The target is E4H42_03400, a UPF0102 family protein from Chromatiales. The sequence used here may be a single domain of it.

Target sequence: MEYRRTGLVGQRAEQFAFGYLQKHGLRPIARNFHRRGGEIDLIMLDGECLTFIEVRYRASTAFGSASQTVDFHKQRKIIRTAALFVAQSRRYATHTMRFDIVAIEGSEELNVEWIKDAFRPNNSTL

The starting design is an 87-residue minibinder: QPFSGFTFSDDDDLSPEDVAEILEGVEEIWAFVDEVVEAKAKTPQVKQLSDNLIVEVSVEGEDGGDFKYKVKLSFKKSGKTLEFKVN

The predicted pose of the binder on its target:
């Protein structure tokens, strides 16, 4: 098994986000859900809202929150993967849906920014 | 090809419109699937949910006297299909 420091740091950030969200009342559904063309870091229930969460990590050497956004291509891949999840998941067919970003920053001390409803599949009619 | 979960062409092949139709129509898709499963239909059942989206539910196999169903979504405008099993 190959083990890398950057992989460990990413796993630590994801685990931190997961614990943070659970502490705020979200219930786990899936982690690291994969389909061709994409991956969703966390899928959790916020009450009756099925929430798809992208976890972002950055060391605290950078300044400026604009670098925390998820680019358009990544958003499309997350949205597509969410569509595949709900298509096969009868249990959640009637749930509302939301796409969140959890931005984790720092190295020894981690800071969390939870951006609810960070992007949508369509902000207007399709 | 064998049907072992999702079957579709490679990355980014579903259009944004097709993706949006899945997300907007998932409740209606499953309402139709549930209707077919409850009726224990033995022949393929087809419903057009929109100008672009056709849903087909068919028997994939049988387990313990119950039918196992699969769902096929067809997107007319893009020509793409998406298949998955009913659990």
């Amino acid at each position: 098994m190959e083990y890398r420091r950057t992989g460990l740091v990413g796993q630590r950030a994801e685990q931190f986000a997961f614990g943070y969200l659970q502490k705020h009342g979200l219930r786990p559904i899936a982690r690291n859900f994969h389909r061709r063309g994409g991956e969703i870091d966390l899928i959790m229930l916020d009450g009756e809202c099925l929430t798809f969460i992208e976890v972002r990590y950055r060391a605290s050497t950078a300044f400026g929150s604009a670098s925390q956004t998820v680019d358009f291509h990544k958003q499309r891949k997350i949205i597509r993967t969410a569509a595949l999840f709900v298509a096969q998941s009868r249990r959640y067919a009637t749930h509302t849906m939301r796409f969140d970003i959890v931005a984790i920053e720092g190295s020894e001390e981690l800071n969390v920014e939870w951006i609810k409803d960070a992007f949508r599949p369509n902000n207007s009619t399709l | 090809q064998p049907f072992s979960g999702f079957t579709f062409s490679d990355d980014d092949d579903l259009s944004p419109e097709d993706v949006a139709e899945i997300l907007e129509g998932v409740e209606e898709i499953w309402a139709f699937v549930d209707e077919v499963v409850e009726a224990k239909a033995k022949t393929p059942q087809v419903k057009q949910l929109s100008d672009n989206l056709i849903v087909e539910v068919s028997v994939e196999g049988e387990d313990g006297g119950d039918f196992k169903y699969k769902v096929k979504l067809s997107f007319k405008k893009s020509g793409k299909t998406l298949e998955f099993k009913v659990n």

The site centres on a target helix running from Arg76 to Gln88, together with neighbouring strands and loops. All structures and changes in binding described here come from computer prediction, with nothing measured at the bench. Each mutant carries one swap and is compared with the best design so far.

## Val19 to alanine

What does alanine do in place of Val19, in the binder's first helix? The starting design cannot be placed reliably on the target, so the valine has no known partners.

The mutant ranks higher and becomes the best design so far. Ala19 rests against the target's Ile79, and its small side chain may let the two helices approach closely.

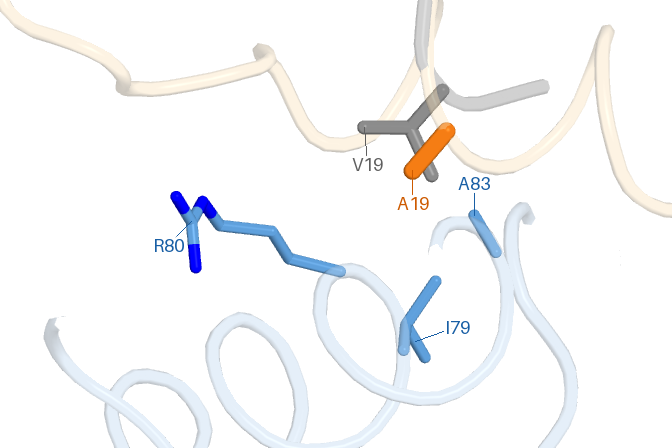
Alanine in place of Val19 near the target's Ile79, Arg80 and Ala83, with the old side chain gray, the new one orange and target residues blue. Each close-up shows one of several predicted models, with close polar atoms joined by dashes; the text counts only contacts that most of the models share.

## Trp30 to phenylalanine

Can phenylalanine serve in place of Trp30? This tryptophan, also in the first helix, hydrogen-bonds to the backbone of the target's Ala87 and lies against Gln88, Arg90 and Ala93.

Predicted affinity is lower, and the binder's placement becomes uncertain. Phenylalanine has a smaller ring and no NH to donate, and either loss could matter.

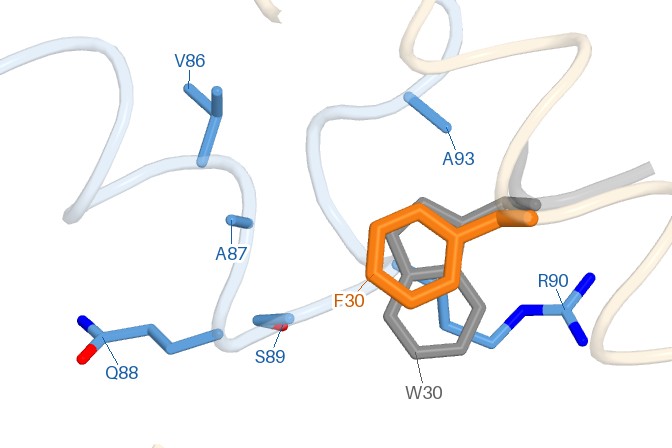
Phenylalanine in place of Trp30, with the target's Ala87, Gln88, Arg90 and Ala93.

## Ala20 to aspartate

What happens with aspartate in place of Ala20, a helix residue touching the target's Pro121?

This mutant is a far poorer predicted binder, with no dependable pose. In this arrangement, the charge may be pushed against a nonpolar ring with nothing to offset it.

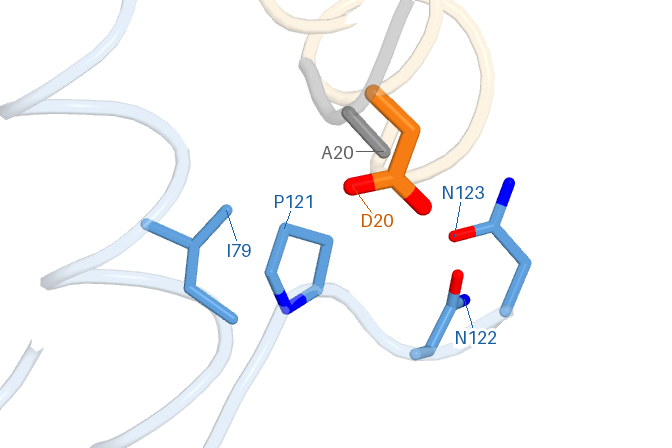
Aspartate in place of Ala20, near the target's Ile79, Pro121 and Asn122.

## Leu23 to glutamate

How does glutamate fare in place of Leu23? The leucine reaches from the binder's helix into a pocket formed by the target's Ala82, Ala83, Val86, Phe99 and Pro121.

It ranks far lower, and no clear binding arrangement emerges. Burying a carboxylate among these nonpolar groups is probably costly.

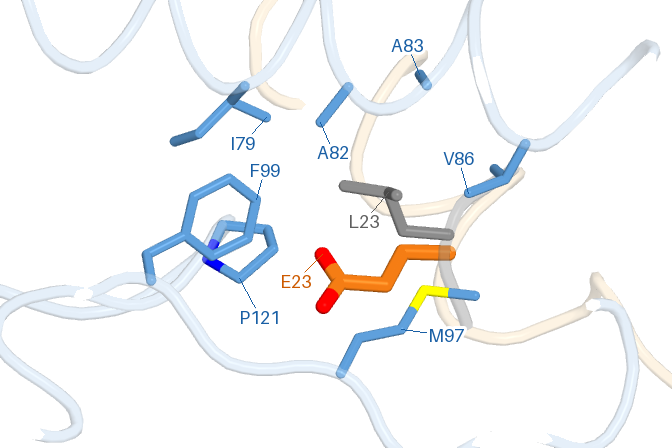
Glutamate in place of Leu23, laid onto the earlier pose, with the target's Ala83, Val86, Phe99 and Pro121.

## Phe6 to glutamate

And glutamate in place of Phe6? This binder loop residue contacts the target's Arg35, Leu84, Ala87 and Gln88.

The ranking is essentially unchanged, and the swap is not kept. Glu6 touches only Arg35. The ring's other contacts may count for little, or a negative charge near arginine may compensate.

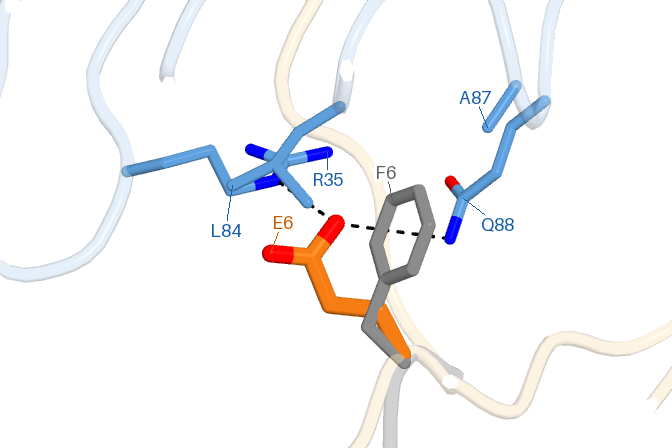
Glutamate in place of Phe6, with the target's Arg35, Leu84, Ala87 and Gln88.

## Ala19 to isoleucine

What follows from isoleucine in place of Ala19, which sits against the target's Ile79?

The mutant is a poorer predicted binder and has no settled position. Like the original valine, isoleucine branches close to the backbone and may be too bulky here.

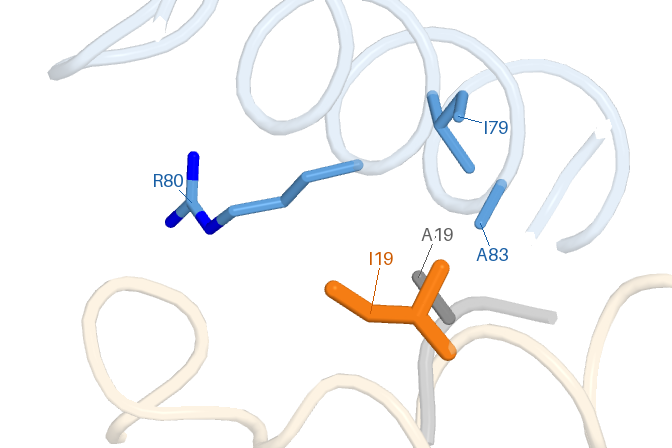
Isoleucine in place of Ala19, with the target's Ile79, Arg80 and Ala83.

## Leu14 to serine

How does the binder respond to serine in place of Leu14, a loop residue leaning on the target's Arg80?

Predicted affinity is lower. Ser14 still touches Arg80, but the binder's Phe3 loses the target's Arg35, and its Phe6 loses Ala87. A nonpolar side chain at position 14 may help hold the loop in position.

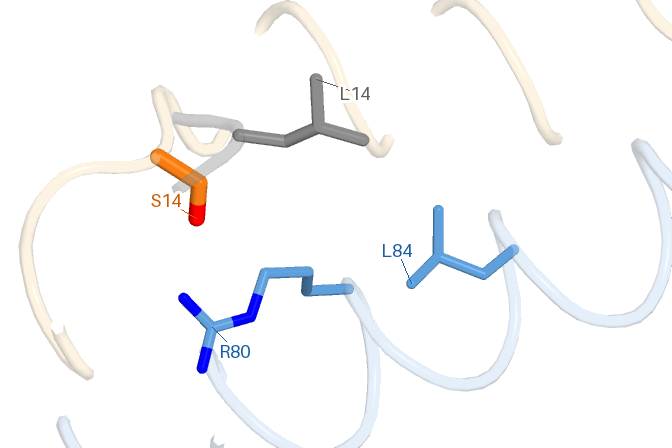
Serine in place of Leu14, with the target's Arg80 and Leu84.

## Asp11 to lysine

What about lysine in place of Asp11? This binder loop residue only grazes the target's Arg36.

The mutant ranks lower and cannot be placed with confidence. So light a contact hardly explains that, though losing a negative charge near an arginine could contribute.

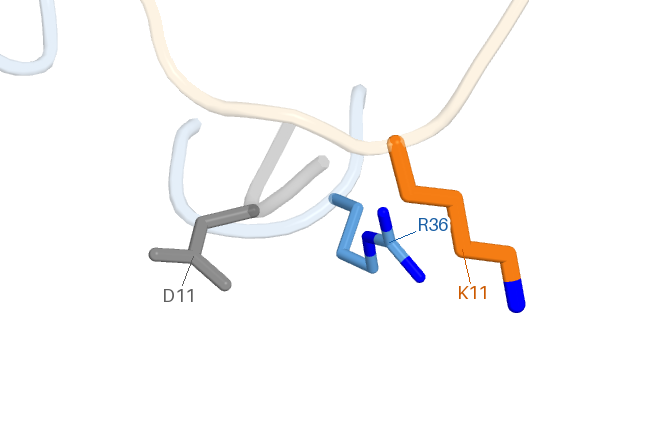
Lysine in place of Asp11, laid onto the earlier pose, with the target's Arg36.

## Leu23 to serine

What does serine do in place of Leu23, in the target pocket lined by Ala82, Ala83, Val86, Phe99 and Pro121?

Predicted affinity is much lower, and the pose is unreliable. Small, polar serine probably leaves the oily pocket unfilled.

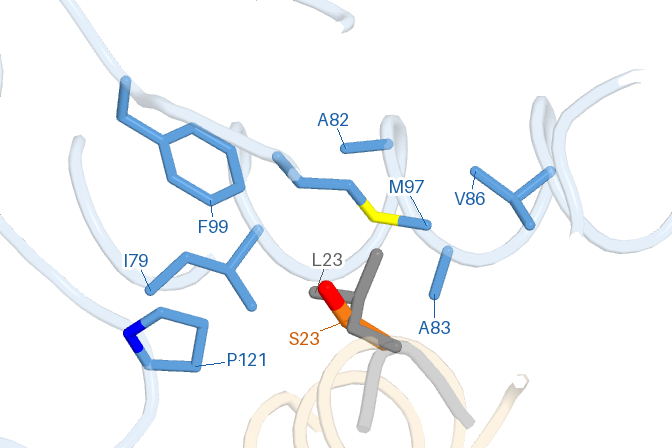
Serine in place of Leu23, with the target's Ala83, Val86, Phe99 and Pro121.

## Asp11 to glutamine

How does neutral glutamine fare in place of Asp11, at the fringe of the target's Arg36?

It makes a far poorer predicted binder, again without a firm pose. Both swaps here remove the negative charge, which may matter to Arg36 or to the loop's shape. The contacts do not explain why glutamine costs more than lysine.

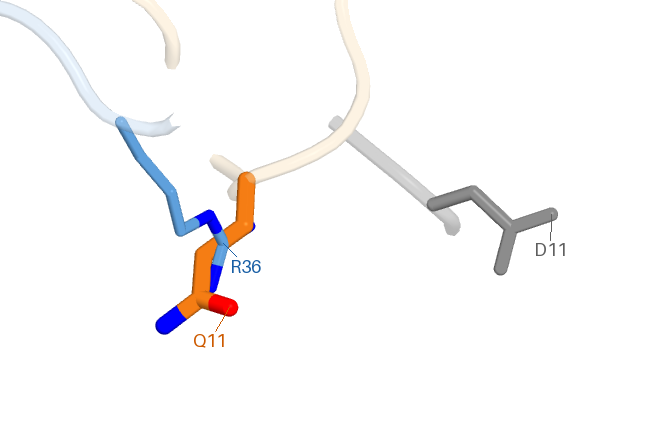
Glutamine in place of Asp11, laid onto the earlier pose, with the target's Arg36.

## Pro16 to aspartate

What comes of aspartate in place of Pro16, which rests on the target's Arg76 near the start of the binder's helix?

Predicted affinity is higher, and this is now the best design so far. Asp16 keeps that contact and forms salt bridges with both Arg76 and Arg80, a likely source of the gain.

The binder also shifts. Its Leu14 reaches the target's Leu84 and its Ile22 reaches Ala87, while its Ala19 leaves Ile79 and its Ala20 draws away from Pro121.

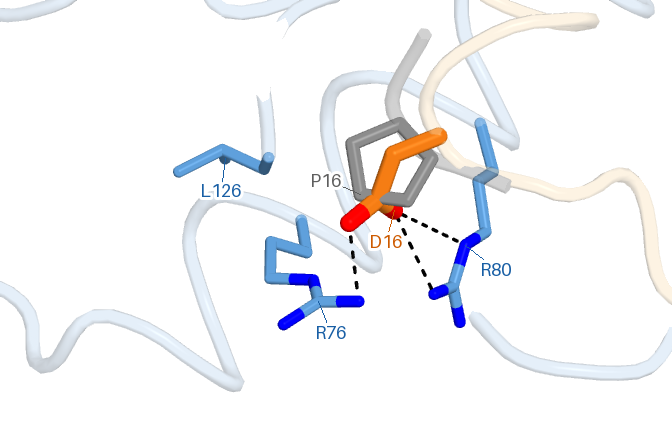
Aspartate in place of Pro16, with the target's Arg76 and Arg80.

## Leu23 to tyrosine

What happens with tyrosine in place of Leu23? The leucine now contacts the target's Ala82, Ala83, Val86, Met97 and Pro121.

The mutant ranks far lower. Yet Tyr23 keeps those partners, adds Ile79 and Phe99, and hydrogen-bonds to the backbone of Ile79 and Ala83. The binder's Trp30 stops pressing on the target's Ala87, but the contacts do not account for so large a drop.

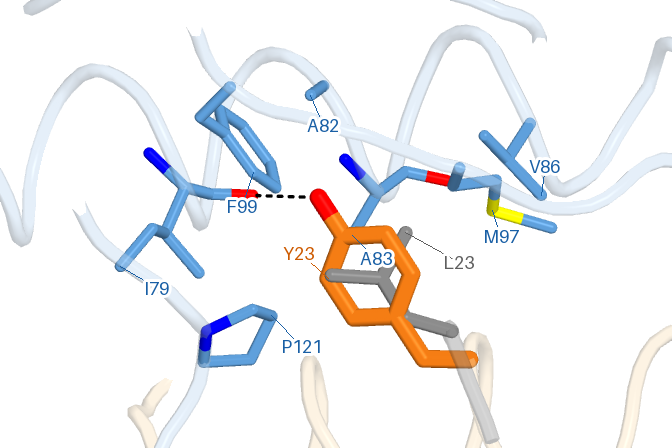
Tyrosine in place of Leu23, with the target's Ile79, Ala83, Val86, Met97 and Phe99.

## Ala19 to isoleucine in the shifted pose

How does isoleucine do in place of Ala19, now that the alanine lies against the target's Arg80?

It gives a much poorer predicted binder. Ile19 touches Arg80 and Ala83, and the binder's Phe3 gains the target's Phe33. However, the binder's Leu14 loses Leu84, and its Leu23 loses Ala82 and Val86. The extra bulk seems to wedge the helices apart.

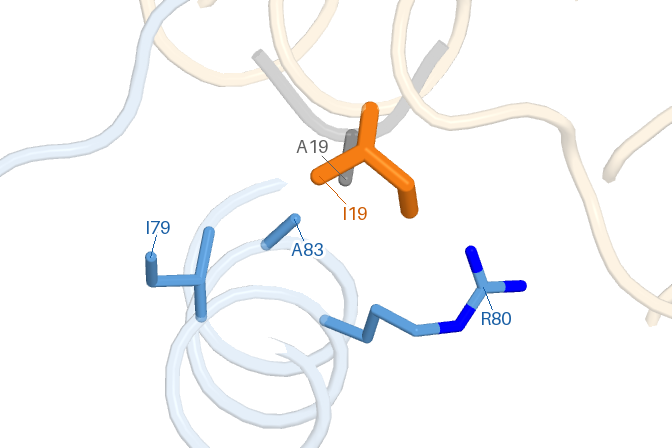
Isoleucine in place of Ala19, with the target's Ile79, Arg80 and Ala83.

## Ala20 to aspartate in the shifted pose

And aspartate in place of Ala20, which now only brushes the target's Pro121?

This mutant ranks higher and takes over as the best design so far. Asp20 forms a salt bridge with the target's Arg76, and the binder's Asp16 adds a backbone hydrogen bond to that arginine. Elsewhere, the binder's Phe3 gains the target's Phe33, while Leu23 loses its packing against Ala82, and Trp30 against Ala87.

The same swap ranked far lower before Asp16 was present. The shift in pose has probably brought a charged partner within reach.

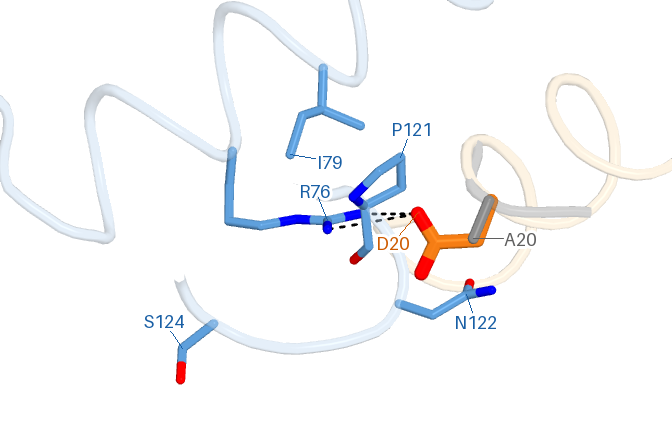
Aspartate in place of Ala20, with the target's Arg76, Ile79 and Pro121.

## Leu23 to glutamine

Can glutamine serve in place of Leu23, among the target's Ala83, Val86, Met97 and Pro121?

Predicted affinity is far lower, and no trustworthy pose remains. Glutamine is near leucine in size and uncharged, so its polarity is the likely problem.

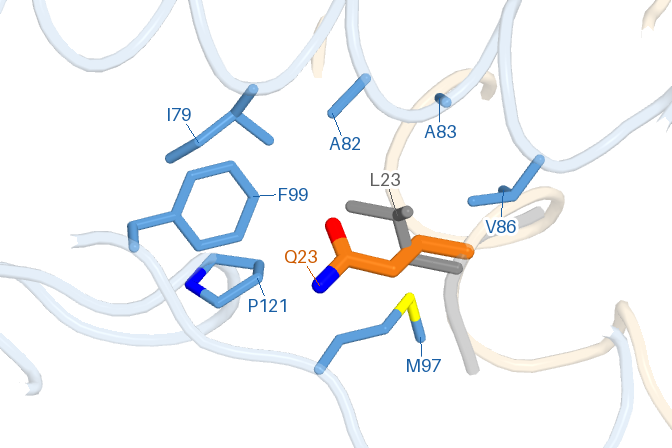
Glutamine in place of Leu23, laid onto the earlier pose, with the target's Ala83, Val86, Met97 and Pro121.

## Leu23 to tyrosine alongside Asp20

With Asp20 present, what does tyrosine do in place of Leu23, which touches the target's Ala83, Val86, Met97 and Pro121?

The mutant ranks about level, so leucine stays. Tyr23 again adds Ile79, Phe99 and hydrogen bonds to the backbone of Ile79 and Ala83, while the binder's Ile22 gains the target's Val86. The pocket can apparently hold a ring, though the contacts leave unclear why it is tolerated only with Asp20.

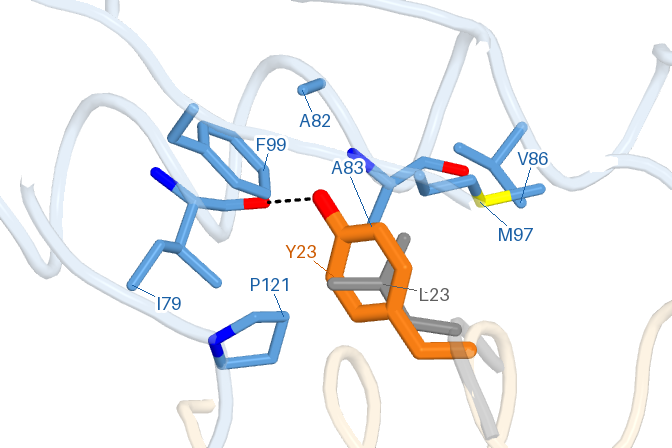
Tyrosine in place of Leu23, with the target's Ile79, Ala83, Val86, Met97 and Phe99.

## Leu14 to valine

How does valine fare in place of Leu14, which now sits on the target's Leu84?

Predicted affinity barely moves, and the swap is not adopted. Val14 touches Arg80 and Leu84. The binder's Phe8 gains the target's Gln88 as its Phe3 loses Phe33. Given the serine result, nonpolar character may matter more here than exact size.

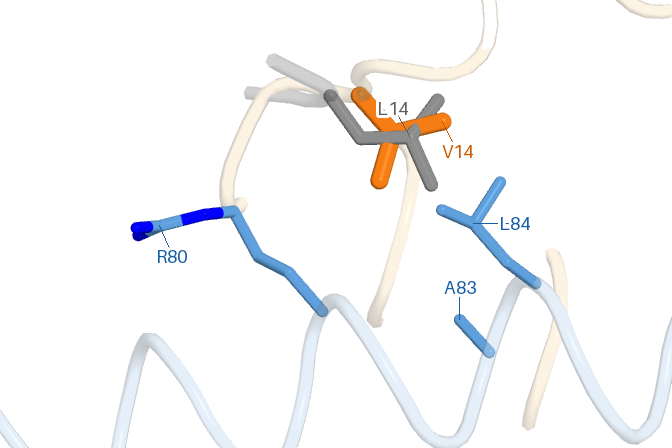
Valine in place of Leu14, with the target's Arg80, Ala83 and Leu84.

## Gly5 to alanine

What does alanine change in place of Gly5, a binder loop residue that skims the target's Gln88?

The ranking stays about the same, and glycine is retained. Ala5 makes no lasting contact with the target, so this position probably contributes little.

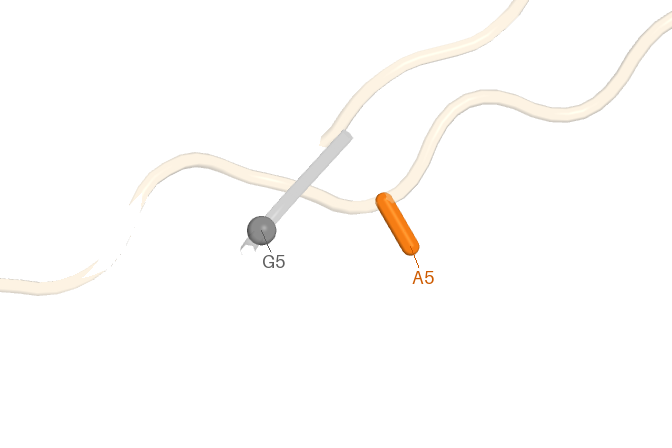
Alanine in place of Gly5, with no target residue close enough to be drawn.

## What this target wants

The best design overall carries alanine in place of Val19, aspartate in place of Pro16 and aspartate in place of Ala20. It ranks far higher than the start, and its interface is predicted with confidence.

Final sequence: QPFSGFTFSDDDDLSDEDADEILEGVEEIWAFVDEVVEAKAKTPQVKQLSDNLIVEVSVEGEDGGDFKYKVKLSFKKSGKTLEFKVN

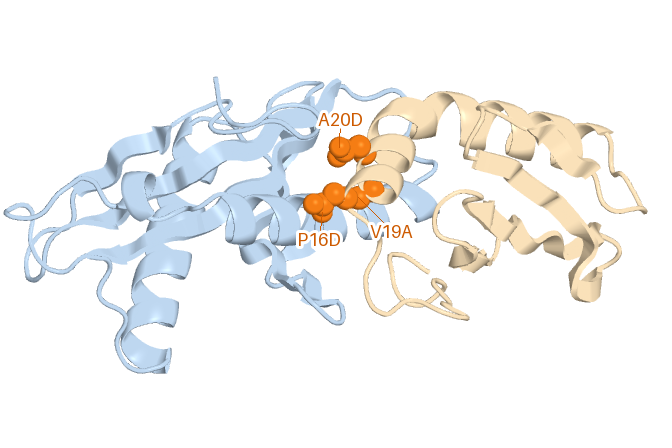
The whole final complex, with the target pale blue, the binder pale orange and side chains that differ from the start as orange spheres.

The predictions favor a binder helix with acidic residues at one end and a nonpolar middle. Asp16 pairs with the target's Arg76 and Arg80, and Asp20 joins in at Arg76, though it helps only in the design that already has Asp16. Binder position 19 does best as a small alanine, Leu23 fills the target's pocket around Ala83, Val86, Met97 and Pro121, and Trp30 supplies a broad ring and a hydrogen bond to the target's Ala87.

In the binder's loop, the predictions favor aspartate at 11 and a nonpolar residue at 14, while positions 5 and 6 tolerate the swaps tried. Further modelled contacts, untested by any swap, include salt bridges from the binder's Asp12 and Asp34 to the target's Arg36 and Arg90, respectively.

The predictions argue against branched side chains at binder position 19, glutamate, glutamine or serine at 23, and a smaller ring at 30. Tyrosine at 23 at best matches leucine, despite its extra contacts.